The target was a bacterial [ribosomal protein bS18]-alanine N-acetyltransferase, an enzyme that acetylates the N-terminus of ribosomal protein bS18. Its sequence was: MTENDLGIITHLEQLLFEDPWQRKSFEFELNRNRYSICLVLEDKGRIIGYAIVWKIYEEFHIANFAIHPDFQGQKLGTYFLEQLLQYAGNARYALLEVRESNLPARHLYKKFGFKTIMKRHYYYRNGETALVMQKIFEKKKTGT

The site lay across several β-strands and their adjoining loops, and was approached by a 67-residue minibinder with the starting sequence: SFLERLRRRIRRAPEDIRRVLLYFERNYLRLLARFPNPEGSVEEVGGKLIMTLRFDGRREIFEVDLN

Computed backbone of the complex, before any changes:
């Protein structure tokens, strides 16, 4: 993700989410937050997805994850999430928040081993509940 | 203070509960950085752990099933 991507990403954010991040939030993550990993998914030079991750010690927090509306339903969410999780490094678990009504996203995350561990009532502006989902990473044992 | 009580609870908790309480702490700290005097409480009711945050005329409720 680069500064030149922010116009497109901000536009997509507004199309995809009822409570969109603002441009300045993406600018902060790109330029100021050293714990941020800011990624785009491109197809033929076109941005078709983006993600913001906060990696702090043992935690891999997927703070924002999106696929372009015209490219949804093509298993690109599966592919992008698979690529994103390769950045986990030595993290012990991943976390995310998802709208309770977003059944496609919840189904995708369950397929990757995420489980609901918490509800956040009144999280969204319309009063909708967010589900907090967690994936625990298994550590590889070496030579023992 | 609420933060002191929360941190004591974190120190005593099993690992799975501790991760939940650390998530609670981070979210309270984010509010504390943005709003004067955010209010928080944590209660255990009916096998559930409930955090309530009140700030800027709003509230959020975090609910965890302990069973």
């Amino acid at each position: 993700m680069t500064e030149n991507d922010l116009g497109i990403i901000t536009h997509l954010e507004q199309l995809l989410f009822e409570d969109p991040w603002q441009r300045k939030s993406f600018e902060f993550e790109l330029n100021r937050n050293r714990y941020s990993i800011c990624l785009v998914l491109e197809d033929k030079g076109r941005i078709i997805g983006y993600a913001i991750v906060w990696k702090i010690y043992e935690e891999f927090h997927i703070a924002n994850f999106a696929i372009h509306p015209d490219f949804q339903g093509q298993k690109l969410g599966t592919y992008f999430l698979e690529q994103l999780l390769q950045y986990a490094g030595n993290a012990r678990y991943a976390l995310l928040e998802v709208r309770e009504s977003n059944l496609p996203a919840r189904h995708l995350y369950k397929k990757f081993g995420f489980k609901t561990i918490m509800k956040r009532h009144y999280y969204y502006r319309n009063g909708e509940t967010a589900l907090v989902m967690q994936k625990i990473f298994e550590k590889k044992k070496t030579g023992t | 203070s609420f933060l002191e009580r929360l941190r004591r609870r974190i120190r005593r908790a099993p690992e799975d509960i501790r991760r939940v309480l650390l998530y609670f702490e981070r979210n309270y700290l984010r509010l504390l950085a943005r709003f004067p005097n955010p209010e928080g409480s944590v209660e255990e009711v009916g096998g559930k752990l409930i955090m309530t945050l009140r700030f800027d005329g709003r509230r959020e409720i975090f609910e965890v099933d302990l069973n």

On the target, hydrophobic L95, M118 and V132 lay alongside charged E59, R92, E97 and R120, and the strand bearing K119 and H121 led into a loop containing Y122 and Y123. The binder met this surface with its second helix and third strand. All structures and effects on binding were computed, and none was measured. Each step mutated the best design so far, termed the template.

The first step, E60->R, reversed the charge of a binder glutamate in strand 3 that formed a salt bridge with target R120 and rested against Y123. The variant scored far below the template. It could not be placed reliably on the target, plausibly because an attraction to R120 had become a repulsion between two arginines.

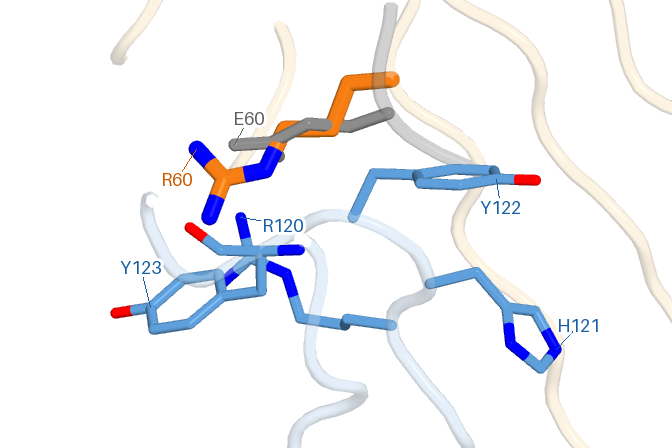
E60->R overlaid on the template pose near target R120, H121, Y122 and Y123, with the old side chain in gray, the new one in orange and target residues in blue. Dashes in these pictures mark polar contacts in a single prediction; the text counts only contacts that most of the models share.

In helix 2, E15->R/R26->M replaced two charged binder residues: E15 paired with target R92, and R26 with target E59. The combination was computed to be strongly unfavorable, and no dependable binding mode emerged. Giving up both salt bridges while setting a positive charge near R92 could account for this, although the two mutations were not separated.

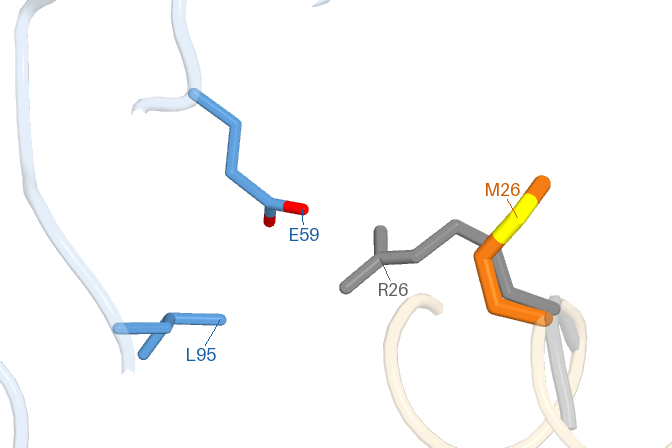
R26->M superposed on the template pose, with target E59 and L95.

Next came N27->Y/E63->W. Binder N27, in helix 2, hydrogen-bonded to target R120, while E63, in strand 3, bonded to target H121 and paired its backbone with that of K119. This variant scored below the template. The binder shifted, leaving Y27 only grazing R120 and Y122, while W63 lay against H121 and Y123 and made its backbone bond with H121. Binder R19 gained a hydrogen bond to the target I117 backbone, but the bridge from E15 to target R92 was lost. The larger rings may have disturbed the strand alignment.

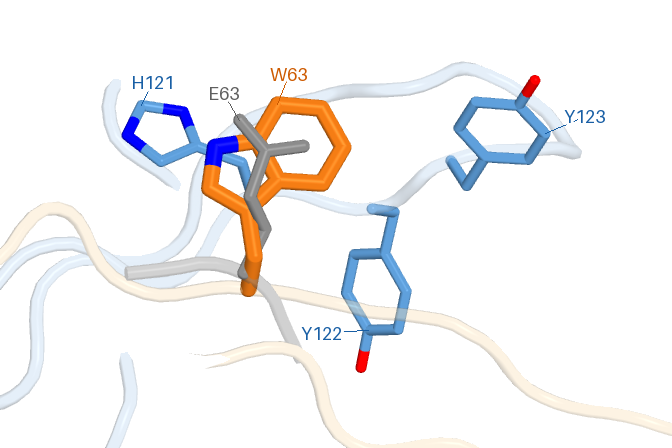
E63->W with target H121, Y122 and Y123, the template binder overlaid on the new pose.

R26->D/E60->Q altered the binder's salt-bridge partners for target E59 and R120, respectively. The result fell far below the template, with the binder's position left uncertain. Aspartate would be expected to repel E59, and neutral glutamine could not balance the charge of R120.

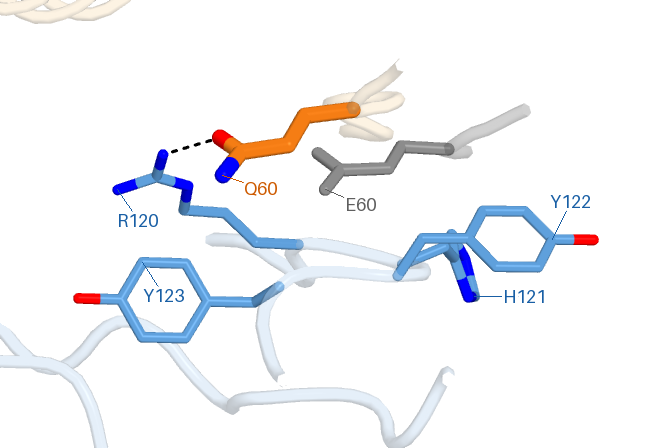
E60->Q beside target R120, H121, Y122 and Y123.

With D16->E/V20->I, two helix 2 side chains each gained a carbon. D16 had no persistent partner on the target, whereas V20 rested on target M118. The pair was computed to be favorable and became the template. E16 still made no lasting contact and I20 only brushed M118, so the contacts did not explain the gain. Both new residues favor helices more than those they replaced, which may have helped.

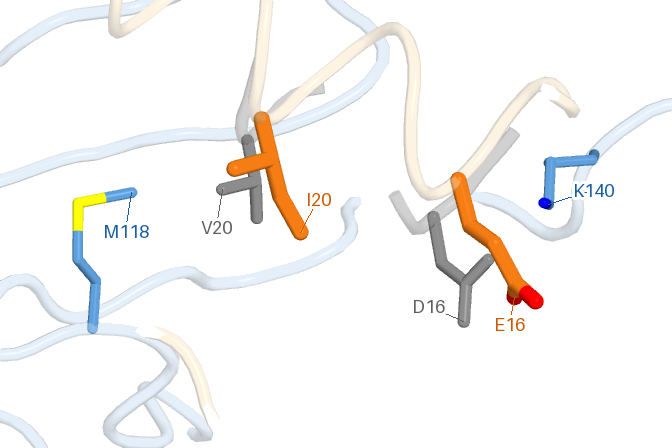
D16->E/V20->I with target M118 and K140.

P14->G/L21->E changed a binder loop residue and a helix 2 residue, neither of which consistently touched the target. This design scored above the template, and both mutations were carried forward. The new residues also stayed out of contact, but binder I20 now settled against target M118 as F24 lost its contact there. A more flexible loop or altered helix packing might have allowed this adjustment.

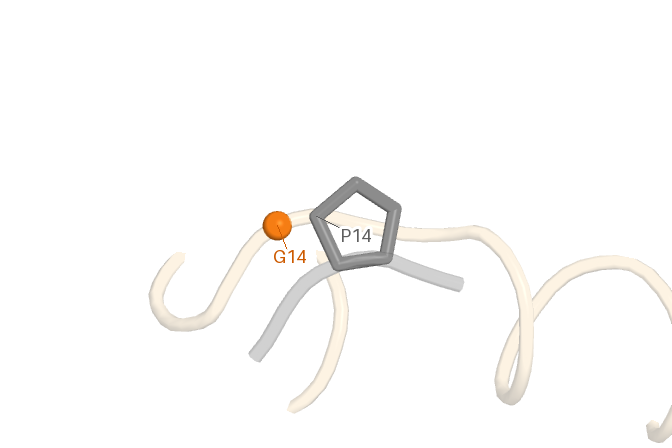
P14->G, with no target residue near enough to be shown.

Y23->W/I61->Y involved both the helix and the strand. Binder Y23 nestled among target L95, M118, R120 and V132 and hydrogen-bonded to E97 and R120. Binder I61 paired its backbone with target H121 and lay against H121 and Y122. The computed effect was strongly unfavorable, and the complex had no well-defined arrangement. Tryptophan is bulkier than tyrosine and lacks its hydroxyl, so it probably fitted this partly polar niche poorly, though Y61 may also have contributed.

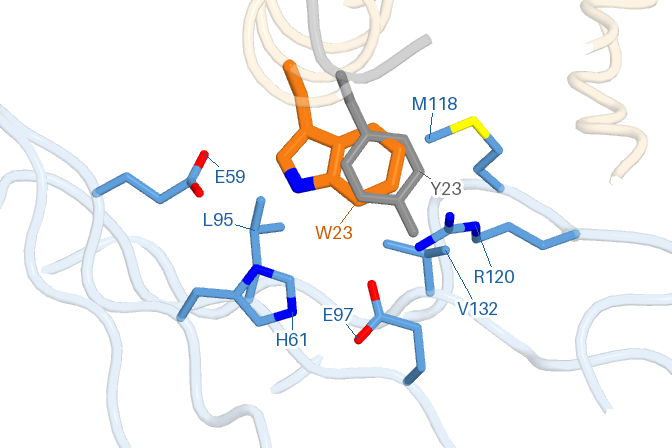
Y23->W among target E59, H61, L95, E97, M118, R120 and V132.

The same tyrosine was replaced in Y23->R/R58->Q, along with a strand 3 arginine that only skimmed target Y122 and Y123. The variant scored far below the template and could not be positioned with confidence. Arginine at position 23 would remove the aromatic ring from the hydrophobic patch and bring a positive charge toward target R120, a likely but unisolated cause.

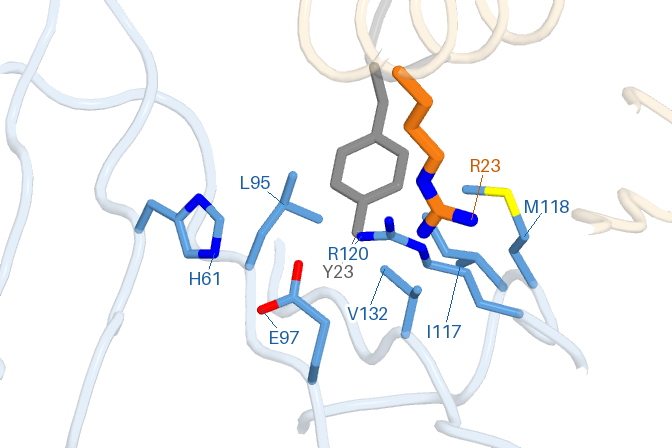
Y23->R overlaid on the template pose, with target H61, L95, E97, I117, M118, R120 and V132.

Within strand 3, R59->Y/I61->M exchanged binder R59, which lightly touched target Y122, and I61, the backbone partner of target H121. Together they were computed to be highly unfavorable. The binder adopted a different pose, in which neither new residue kept hold of the target. Losing a β-branched isoleucine, which suits an extended backbone, may have undermined the strand pairing.

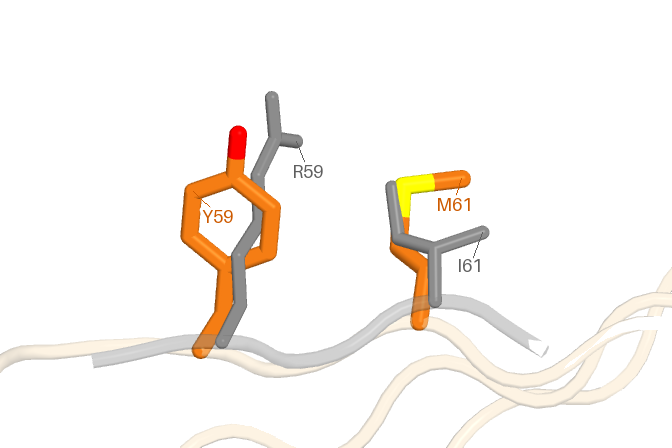
R59->Y/I61->M with the template binder overlaid on the new pose and no target residue within drawing range.

The single mutation F35->Y added a hydroxyl to a binder loop residue that had no regular contact with the target. It scored far below the template. Y35 lay against target R125, but with the binder docked differently. The contacts did not reveal why so small a change moved it; one possibility was that the hydroxyl disturbed the binder's own packing.

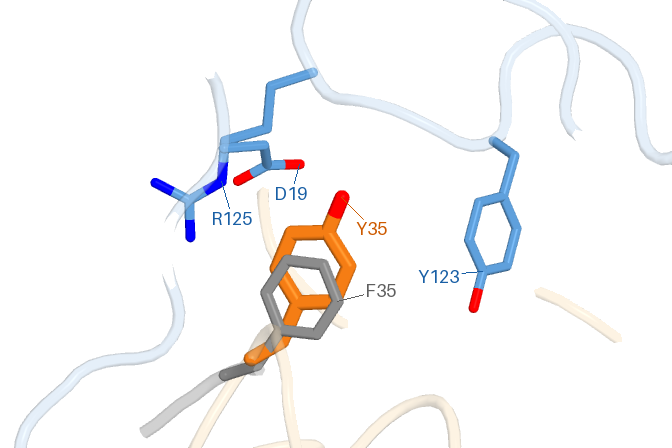
F35->Y with target D19, Y123 and R125, the template binder superposed on the new pose.

I20->S put a small polar residue where helix 2 leaned on target M118. This was computed to be very unfavorable, and no reliable placement was found. Since valine and isoleucine had both been accommodated here, the methionine appeared to need a nonpolar partner, which serine could not supply.

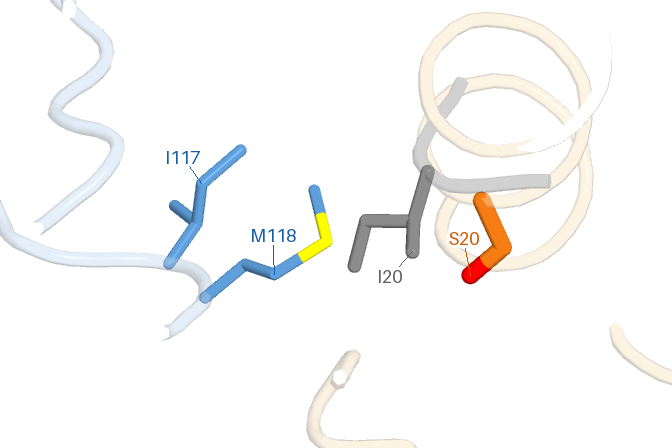
I20->S overlaid on the template pose, beside target I117 and M118.

Target M118 also contacted binder V64 in strand 3, which was enlarged in V64->F. The variant scored far below the template. Despite its size, F64 made only glancing contact with target I117 and M118, suggesting that a rigid ring could not settle where the compact valine had fitted.

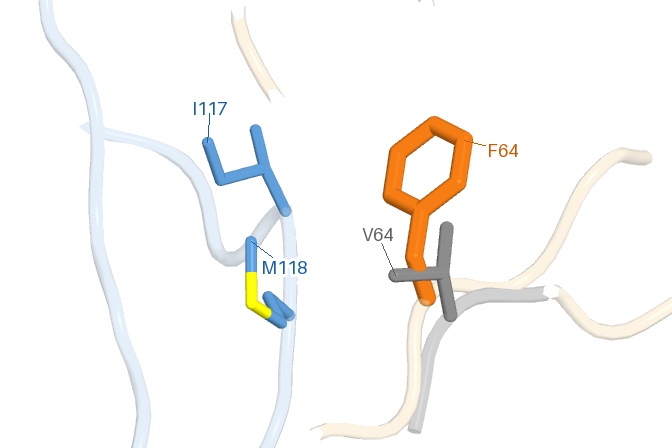
V64->F next to target I117 and M118.

R19->H/E60->Q replaced a helix 2 arginine that lay on target Y93, near the like charge of R92, together with the glutamate that bridged to target R120. The outcome was computed to be strongly unfavorable. H19 kept the Y93 contact and added packing and a hydrogen bond with target Q134, Q60 still touched Y123 and hydrogen-bonded to R120, and binder R59 came to rest on target Y122. These contacts apparently did not compensate for the lost salt bridge. That reading fitted every variant lacking E60, although a cost from H19 could not be excluded.

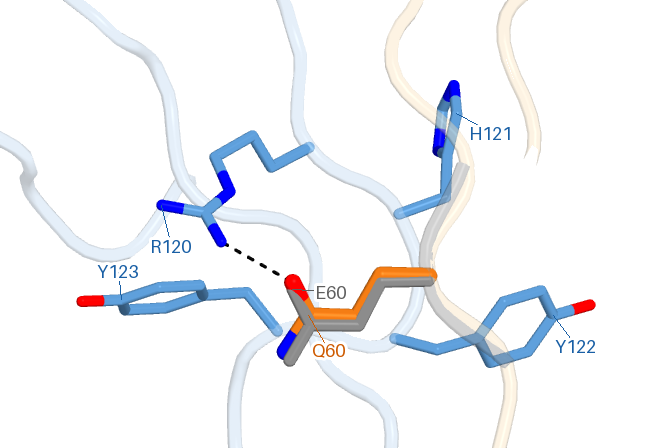
E60->Q with target R120, H121, Y122 and Y123.

In E15->S/F62->N, the binder residues concerned were the helix 2 partner of target R92 and a strand 3 phenylalanine lying across target M118 and R120. The design scored far below the template, and its binding mode was unresolved. Serine could not form the salt bridge and asparagine offered little nonpolar surface, so either loss might have been responsible.

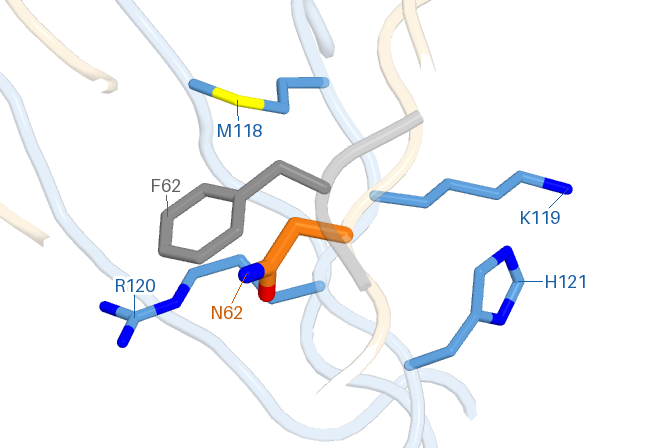
F62->N superposed on the template pose, with target M118, K119, R120 and H121.

F55->W enlarged an aromatic residue in binder strand 2 that made no sustained contact with the target. The mutation was computed to be favorable and was retained. W55 likewise stayed off the target, but binder R59 now packed against target Y122 and hydrogen-bonded to it. The larger ring may have acted indirectly, by adjusting the position of strand 3.

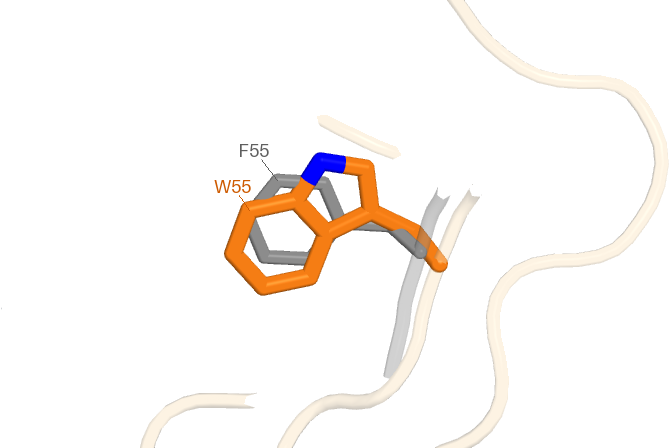
F55->W, with no target residue close enough to appear.

Y23->Q/R30->F changed two helix 2 residues. Y23 still occupied its niche between target L95, E97, M118, R120 and V132, while R30, which had touched target W54 in the starting design, no longer had a steady partner. The variant scored far below the template. In a different pose, F30 lay against target E97, Y123 and Y124, and Q23 touched M118 and R120 without the tyrosine's hydrogen bonds or its contacts with L95 and V132. As with the other replacements of Y23, losing the combination of ring and hydroxyl was a plausible cause.

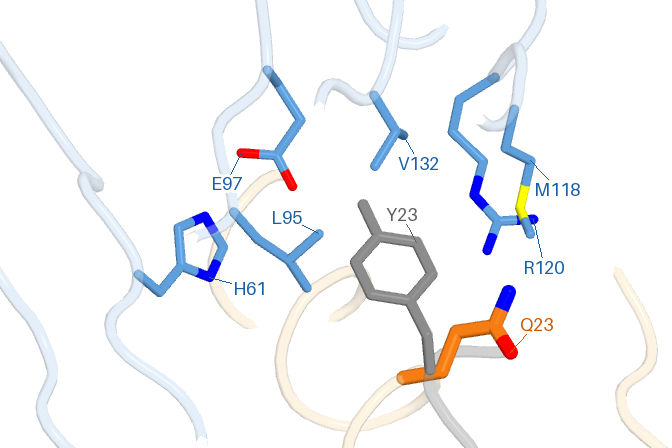
Y23->Q among target H61, L95, E97, M118, R120 and V132.

The best design overall carried P14->G/D16->E/V20->I/L21->E/F55->W. It scored far above the starting design, had a confidently predicted interface, and had the sequence: SFLERLRRRIRRAGEEIRRIELYFERNYLRLLARFPNPEGSVEEVGGKLIMTLRWDGRREIFEVDLN

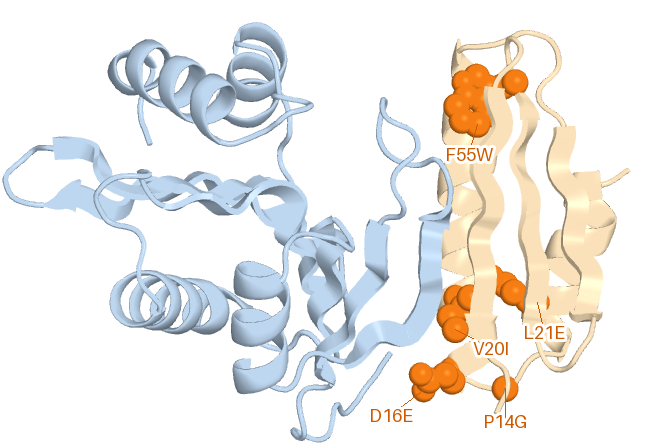
The final complex, with the target in pale blue, the binder in pale orange and side chains that differ from the start as orange spheres.

Taken together, the predictions favored a binder that surrounded target M118 with nonpolar side chains while satisfying the neighboring R120. This meant a branched aliphatic residue at binder position 20, phenylalanine at 62, compact valine at 64 and a negative charge at 60. Tyrosine at 23 joined hydrophobic packing to hydrogen bonds with target E97 and R120. Binder I61 and E63 paired their backbones with target H121 and K119, E15 and R26 complemented target R92 and E59, and N27 and R59 hydrogen-bonded to target R120 and Y122. Among these positions, single mutations supported the preferences at 20, 60 and 64; the rest were inferred from paired mutations and modelled contacts.

The predictions disfavored reversing or neutralizing the salt-bridge charges, placing small polar residues against M118, and adding bulk along the paired strand. New contacts brought no net benefit when the binder moved to make them. The favorable steps preserved the interface chemistry and mostly changed residues outside it, although F35->Y showed that such positions could also be sensitive.